The chemical problem at this site is to cover oily and polar groups that lie side by side. The target, the fructose IIA component of a phosphotransferase system (PTS) from Lactobacillales, presents helices in which hydrophobic side chains sit next to carboxylates, and an acidic tail that ends in isoleucine. Our binder is a miniprotein of three helices. All structures here are predictions, and each change in binding is a computer model's verdict on them, with nothing measured.

Target sequence: MIGLILTGHGEFAIGVGHALEMIAGKQTAYKVVPFLESDPIETLENNLRDAMKELQEETEGIVVFADLLGGSPFKSAMVASMDFDNVEVVVGTNLPMLIEIAMLREFASSAQDVVTQSLTAGREAIQQVSLPTPQDKVVEEDGDGI

Starting binder: SEAFYQQALNVALHISNAQFRILARRVVAFPEREGISPAKRREIRRALREALREAKRIKRKYGLPQ

This is the structural model for those sequences.
């Protein structure tokens, strides 16, 4: 089991976390740590450290998903992670990477492997979408394809 | 496990069948890097296949997007 911490500016982590649990169900070994406008940076860092302390007791590692590279959630996560082993930090978080991680982190023993998987999932999910044309209607429906 | 199947079914109901297949293939491939037993990987694949099959049935029954 790899633990999941979701953080970001304002209500980013709260809103994305609600969507994650709506789609993938209630999450175990999971913490939401928002950076609210009223919060001192020290409060954010301490809340991240407390989340890591609680999760380390039940997990083999932790991945922190933050909204933006160079933001306070990212920096505070990097600083807090220095007190713990097997903590990795990801930035540029989107909902598709979290959905996939929610399905596989129970089988994981390496936080780095969860990071690698999340980056693939997140990057492949970013695409421009257009209305289908007649030539786009070729669809194979035999079997499950899995 | 039953919990994994229910999670997979819930995901399959909220995304397209094509997107679920892509996600499921990556999830099945993930255990190989972690050294998960072939038996456990087969169990995971079975649960994902059953979840997709049931999601397709529900989507058709209620006229939901495929």
């Amino acid at each position: 089991m790899i633990g999941l911490i979701l953080t970001g500016h304002g209500e980013f982590a709260i809103g994305v976390g609600h969507a994650l649990e709506m789609i993938a169900g209630k999450q175990t070994a999971y913490k939401v740590v928002p950076f609210l406008e009223s919060d001192p940076i020290e409060t954010l860092e301490n809340n991240l450290r407390d989340a890591m302390k609680e999760l380390q007791e039940e997990t083999e590692g932790i991945v922190v998903f933050a909204d933006l590279l160079g933001g306070s959630p990212f920096k505070s996560a990097m600083v807090a992670s220095m007190d713990f082993d097997n903590v990795e930090v990801v930035v540029g978080t989107n909902l598709p990477m979290l959905i996939e991680i929610a399905m596989l982190r129970e089988f994981a023993s390496s936080a780095q492997d969860v990071v690698t998987q999340s980056l693939t999932a997140g990057r492949e999910a970013i695409q421009q979408v257009s209305l289908p044309t007649p030539q786009d209607k070729v669809v194979e429906e035999d079997g499950d394809g899995i | 496990s039953e919990a994994f199947y229910q999670q997979a079914l819930n995901v399959a109901l909220h995304i397209s069948n094509a997107q679920f297949r892509i996600l499921a293939r990556r999830v099945v491939a993930f255990p190989e890097r972690e050294g998960i037993s072939p038996a456990k990987r087969r169990e995971i694949r079975r649960a994902l296949r059953e979840a997709l099959r049931e999601a397709k049935r529900i989507k058709r029954k209620y006229g939901l997007p495929q």

Each step mutates the best design so far, called the parent, and is compared with it. Mutations always belong to the binder, and target residues are identified as such.

Step 1 is R21E, in helix 2. R21 lies against target D144 and hydrogen-bonds to its backbone. The charge reversal is predicted to be harmless, though no improvement, so the parent stays. E21 still touches D144 without the hydrogen bond, and a few other contacts with the target drop away. That bond appears dispensable.

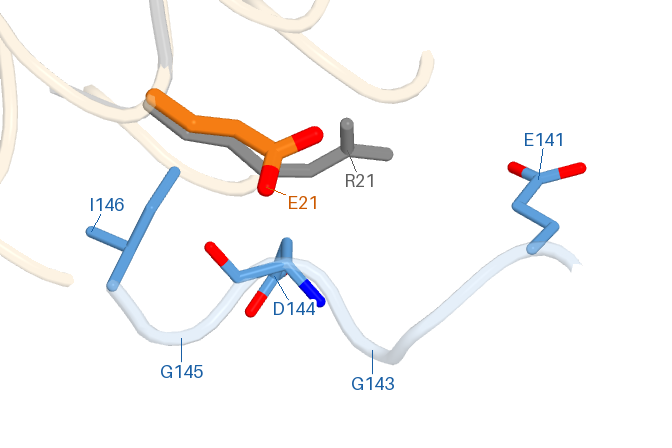
R21E beside target D144, G145 and I146, with the old side chain gray, the new one orange and target residues blue. Throughout, dashed lines are the polar contacts of just the one model drawn; only those that persist from model to model count as bonds in the text.

Step 2 is F20I+K56Q. F20, in helix 2, rests on target I146, while K56, in helix 3, only grazes target G143. The variant is expected to be a far weaker binder, and the model cannot place it reliably. Losing the aromatic ring may disturb the tail contact or the binder's own packing, but the two mutations cannot be separated.

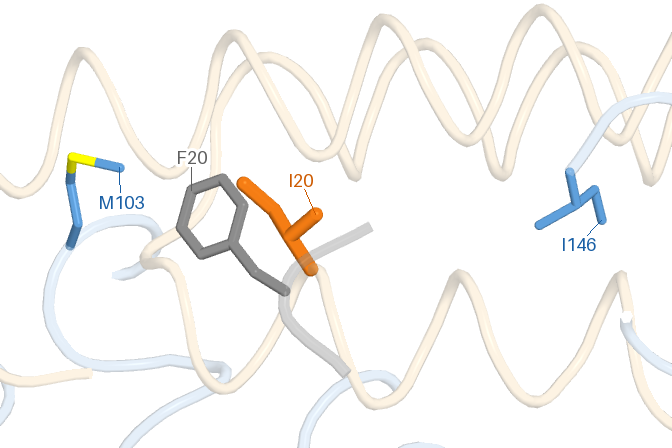
F20I with target M103 and I146.

Step 3 is E34D+R45K. E34, in helix 2, contacts target A108, hydrogen-bonds to target S109 and sits near the like charge of target D113. R45, in helix 3, brushes target I146. The pair scores far below the parent. K45 settles against I146, but D34 hardly reaches S109 and loses the hydrogen bonds. Aspartate is one methylene shorter than glutamate, so lost reach is a plausible cause.

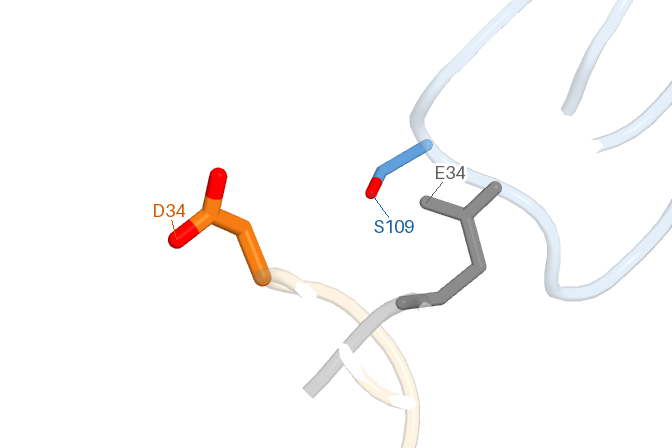
E34D near target S109, with the old binder overlaid on the new pose.

In step 4, F30N replaces a helix 2 ring that lies across target L104, A108, D113 and Q117. This is predicted to be very harmful, and no dependable binding pose emerges. A small polar amide probably cannot cover the surface that phenylalanine buries. As a lone mutation, it gives direct evidence that this position matters.

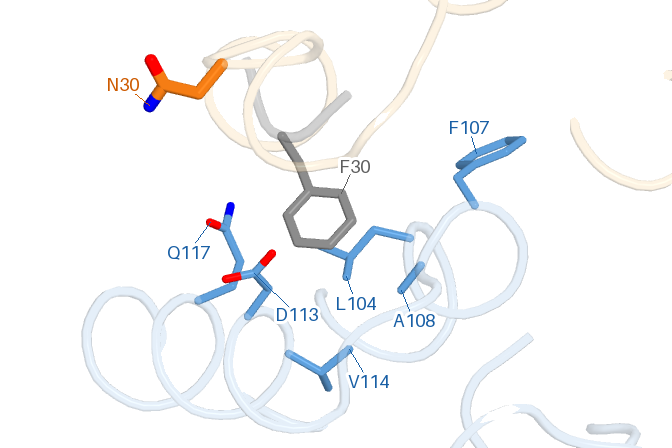
F30N overlaid on the parent's pose, among target L104, F107, A108, D113 and Q117.

Step 5, V11Y+H14Y, moves to helix 1. V11 nestles among target I23, A24, I99 and M103, with a backbone-to-backbone hydrogen bond to I23, which H14 also touches. A much weaker binder is expected, and its position on the target is uncertain. Tyrosine may be too large for the space valine fills, although either mutation could be responsible.

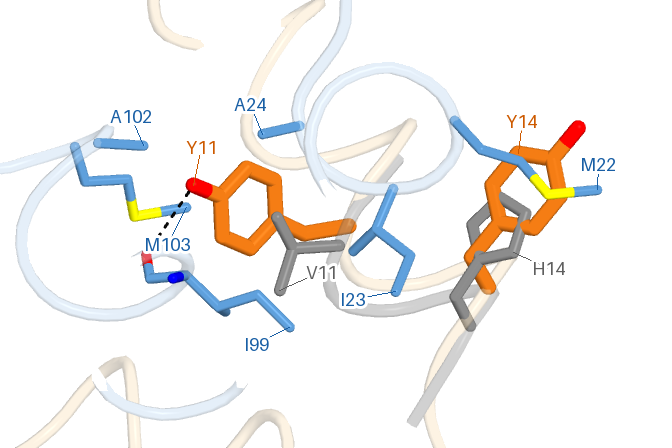
V11Y and H14Y near target I23, A24, I99 and M103.

Step 6 is F4M+V11F. Along with V11 in its hydrophobic niche, it changes F4, which leans on target M103 and F107 from helix 1. The result scores far below the parent, without a convincing pose. Both new side chains are nonpolar, which suggests that shape matters here as well as hydrophobicity.

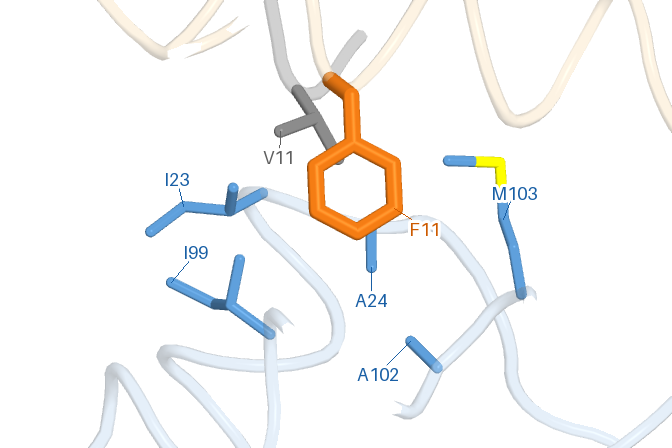
V11F with target I23, A24, I99 and M103.

Step 7, R45H, changes only the arginine that brushes target I146. It scores about level with the parent and is not kept. H45 lies against I146 and hydrogen-bonds to its backbone, while binder R49 loses its own bond to that backbone. The gains and losses around the tail may simply cancel.

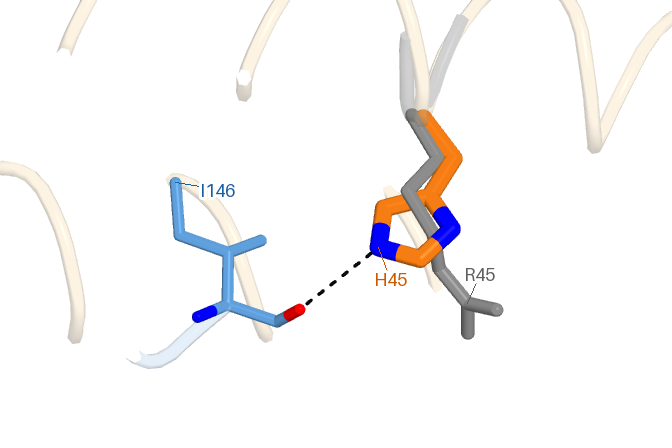
R45H beside target I146.

Step 8 combines that mutation with another in helix 3, as R45H+R49Y. R49 contacts target D144 and I146, forming a salt bridge to the first and a hydrogen bond to the backbone of the second. The combination is predicted to be very harmful, leaving the pose unresolved. Since R45H alone is tolerated, suspicion falls on Y49, alone or together with H45. A rigid, uncharged ring may suit the acidic tail poorly.

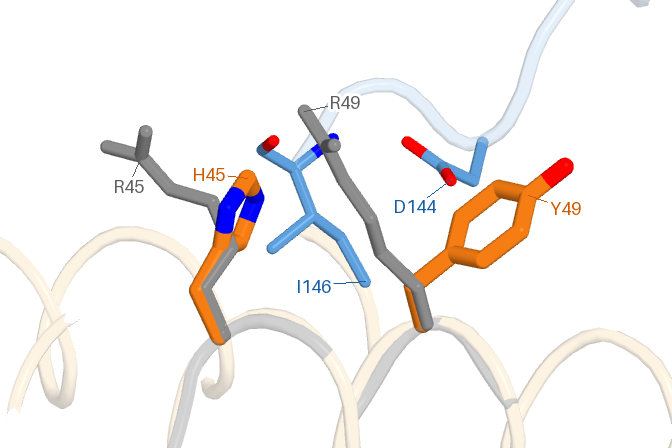
R45H and R49Y overlaid on the parent's pose, with target D144 and I146.

Step 9 is F4K+V11F, at the two helix 1 positions that share contact with target M103. This variant is expected to be a far weaker binder and has no trustworthy pose. F11 is common to this step and step 6, which makes crowding a reasonable guess. Both also remove F4, however, so that loss could explain them equally well.

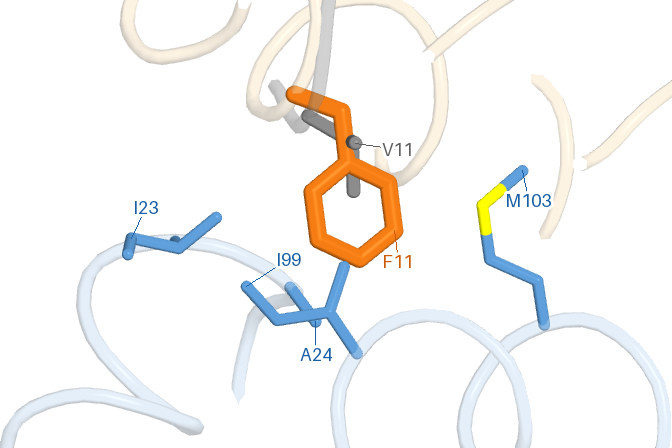
V11F overlaid on the parent's pose, among target I23, A24, I99 and M103.

Step 10 is L23R. This helix 2 leucine sits against target E100 and M103. The mutant scores far below the parent, and the model finds no clear way to dock it. Arginine could in principle pair with E100, but it probably puts a long, charged group where compact nonpolar packing is needed. A nearby carboxylate is not enough to justify a positive charge.

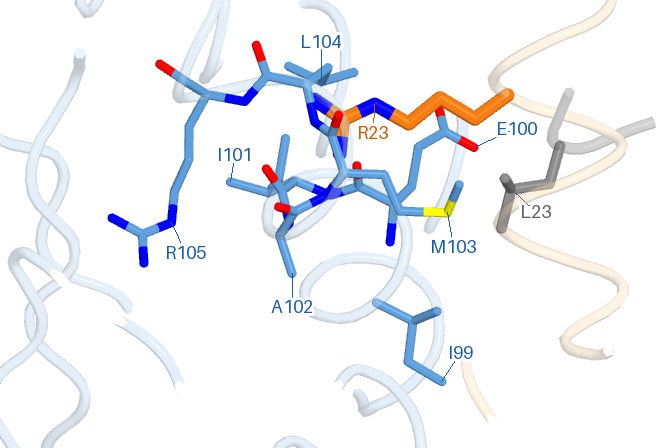
L23R overlaid on the parent's pose, near target I99, E100, M103 and L104.

Step 11 is V11W+A24I. V11 faces the patch around target I23 and I99, and binder A24, in helix 2, touches target I146. Together the mutations are predicted to be very harmful, with no reliable complex to inspect. Both add bulk, so either could crowd the interface. Tyrosine, phenylalanine and tryptophan at position 11 all accompany large predicted losses, though never as single mutations.

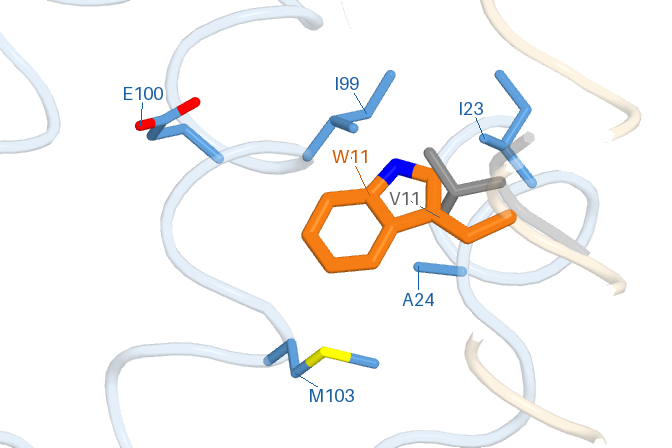
V11W with target I23, A24, I99, E100 and M103.

Step 12 is Q7N+R26L. Q7, in helix 1, touches target M103 and hydrogen-bonds to the backbones of target A24 and A102. R26, in helix 2, forms salt bridges with target E100 and E124 and also contacts A121 and Q117. The variant scores far below the parent, and its placement is unclear. Leucine cannot make those salt bridges, and asparagine has less reach than glutamine, so both may contribute.

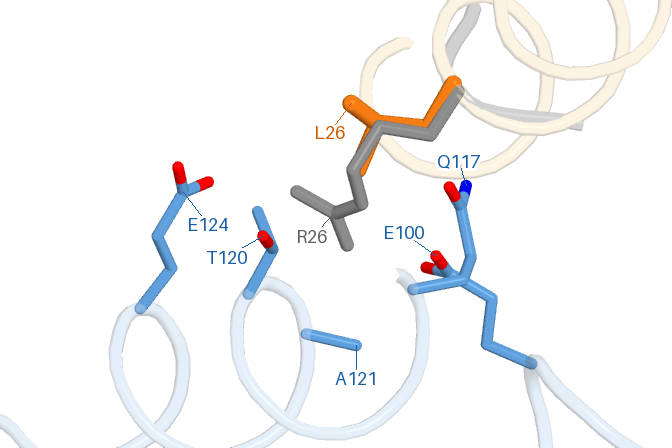
R26L overlaid on the parent's pose, with target E100, Q117, A121 and E124.

Step 13, E34L, replaces the glutamate that hydrogen-bonds to target S109 and sits near target D113. It is expected to be a much weaker binder, with no settled pose. Leucine removes the like charge but also the ability to hydrogen-bond. Read alongside step 3, this suggests that position 34 needs both length and a polar tip.

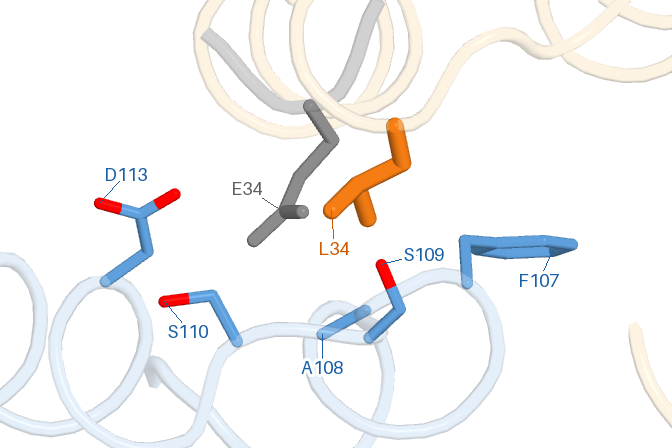
E34L beside target A108, S109, S110 and D113.

Step 14 is Q7M+E34Q, changing the glutamine bonded to target A24 and A102 and the glutamate beside target S109 and D113. The pair scores above the parent and becomes the new parent. M7 gives up the hydrogen bonds and fits against target A24, A102 and M103. Q34 keeps the bonds to S109 and adds one to D113. Elsewhere, binder N10 loses its bonds to the backbones of target M22 and I23, and binder R26 its bond to target Q117. Methionine plausibly suits its nonpolar neighbours, and the amide turns a repulsion into a hydrogen bond, but neither mutation can be credited alone.

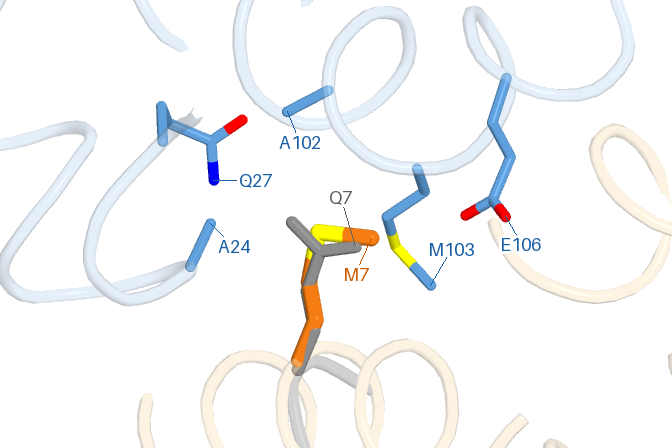
Q7M with target A24, A102 and M103.

Step 15 applies R21E+R49K to this parent, in which R21 hydrogen-bonds to the backbone of target D144 and R49 forms a salt bridge with it. The pair is predicted to be harmless, without a gain, and is set aside. Neither new residue holds a lasting contact with the target, and binder L52 loses touch with D144. These tail contacts seem to contribute little, so a lost salt bridge alone is unlikely to explain step 8.

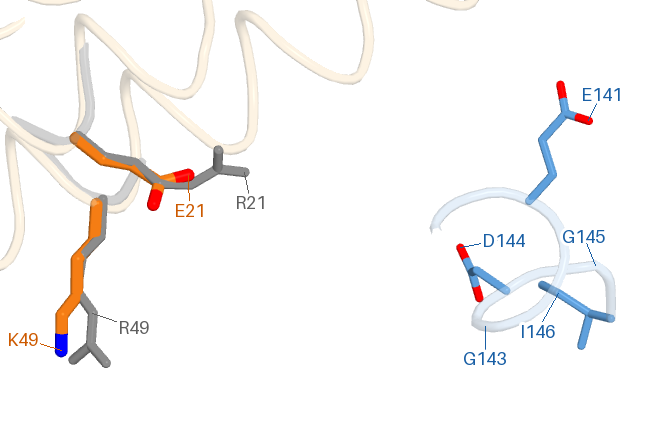
R21E and R49K near target D144, G145 and I146.

Step 16 is R45K, at the arginine that only skims target I146. It scores about the same as the parent, which stays. K45 rests on I146, while binder I36 loses contact with target F107. Although the parent now differs, this tolerance points toward E34D as the costly mutation in step 3.

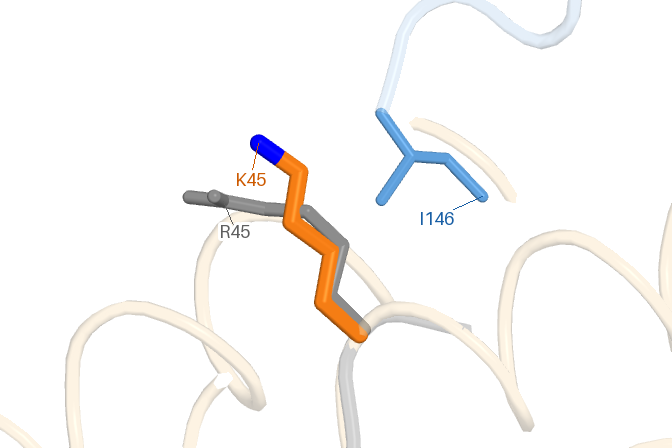
R45K beside target I146.

Step 17 is N10I+R45W. In this parent, N10 of helix 1 lightly touches target I23, A24 and G25, and R45 remains at the edge of target I146. A far weaker binder is expected. I10 meets target A24, but W45 finds no stable contact. Binder V11 loses its packing against target I23, and binder R21 and R25 lose contacts with the tail. The added hydrophobic bulk may shift the fit, though we cannot say which mutation is responsible.

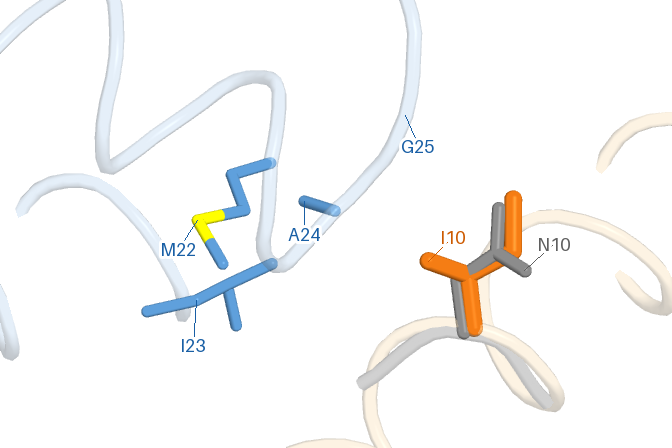
N10I with target M22, I23, A24 and G25.

Step 18 is P31T. P31 lies within helix 2 and rests on target F107. The mutation is predicted to be helpful and is carried forward. T31 also rests on F107, while binder F30 loses its contact with that residue, so the contacts do not explain the gain. One possibility is that threonine relaxes the helix by supplying the backbone NH that proline lacks.

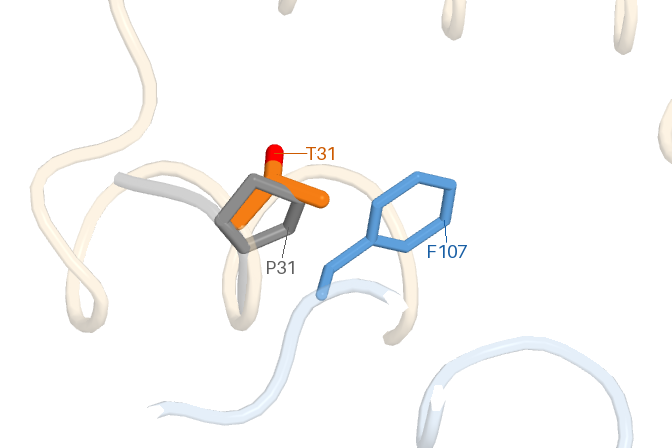
P31T beside target F107.

The best design is therefore Q7M+P31T+E34Q. It has a confidently modelled interface and is expected to be a much stronger binder than the starting design.

Final binder: SEAFYQMALNVALHISNAQFRILARRVVAFTERQGISPAKRREIRRALREALREAKRIKRKYGLPQ

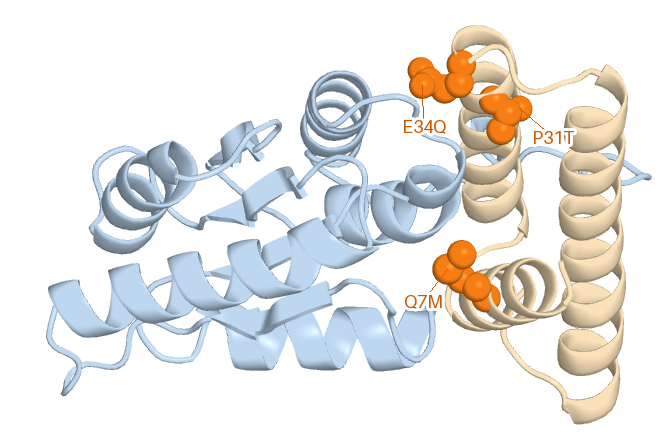
The whole final complex, with the target pale blue, the binder pale orange and the side chains that differ from the start as orange spheres.

What does this target want from a binder? The predictions favor well-fitted nonpolar side chains over its helical surface. The clearest cases are F30 on target L104 and A108, and L23 on target M103, where asparagine and arginine, respectively, are best avoided. They also favor threonine over proline at position 31, beside target F107. With less certainty, because the evidence comes from paired mutations, they favor a compact V11 in the niche formed by target I23, A24, I99 and M103, with M7 alongside and F4 and F20 retained. Aromatic rings at position 11 look unpromising.

Among the polar contacts, the predictions favor a long side chain that can hydrogen-bond at position 34, with glutamine serving both target S109 and D113. Leucine, and probably aspartate, should be avoided there. R26 is worth keeping opposite target E100 and E124, although it is never tested alone. Along the acidic tail, positions 21, 45 and 49 accept some polar replacements without predicted gain, while variants carrying Y49 or W45 score poorly.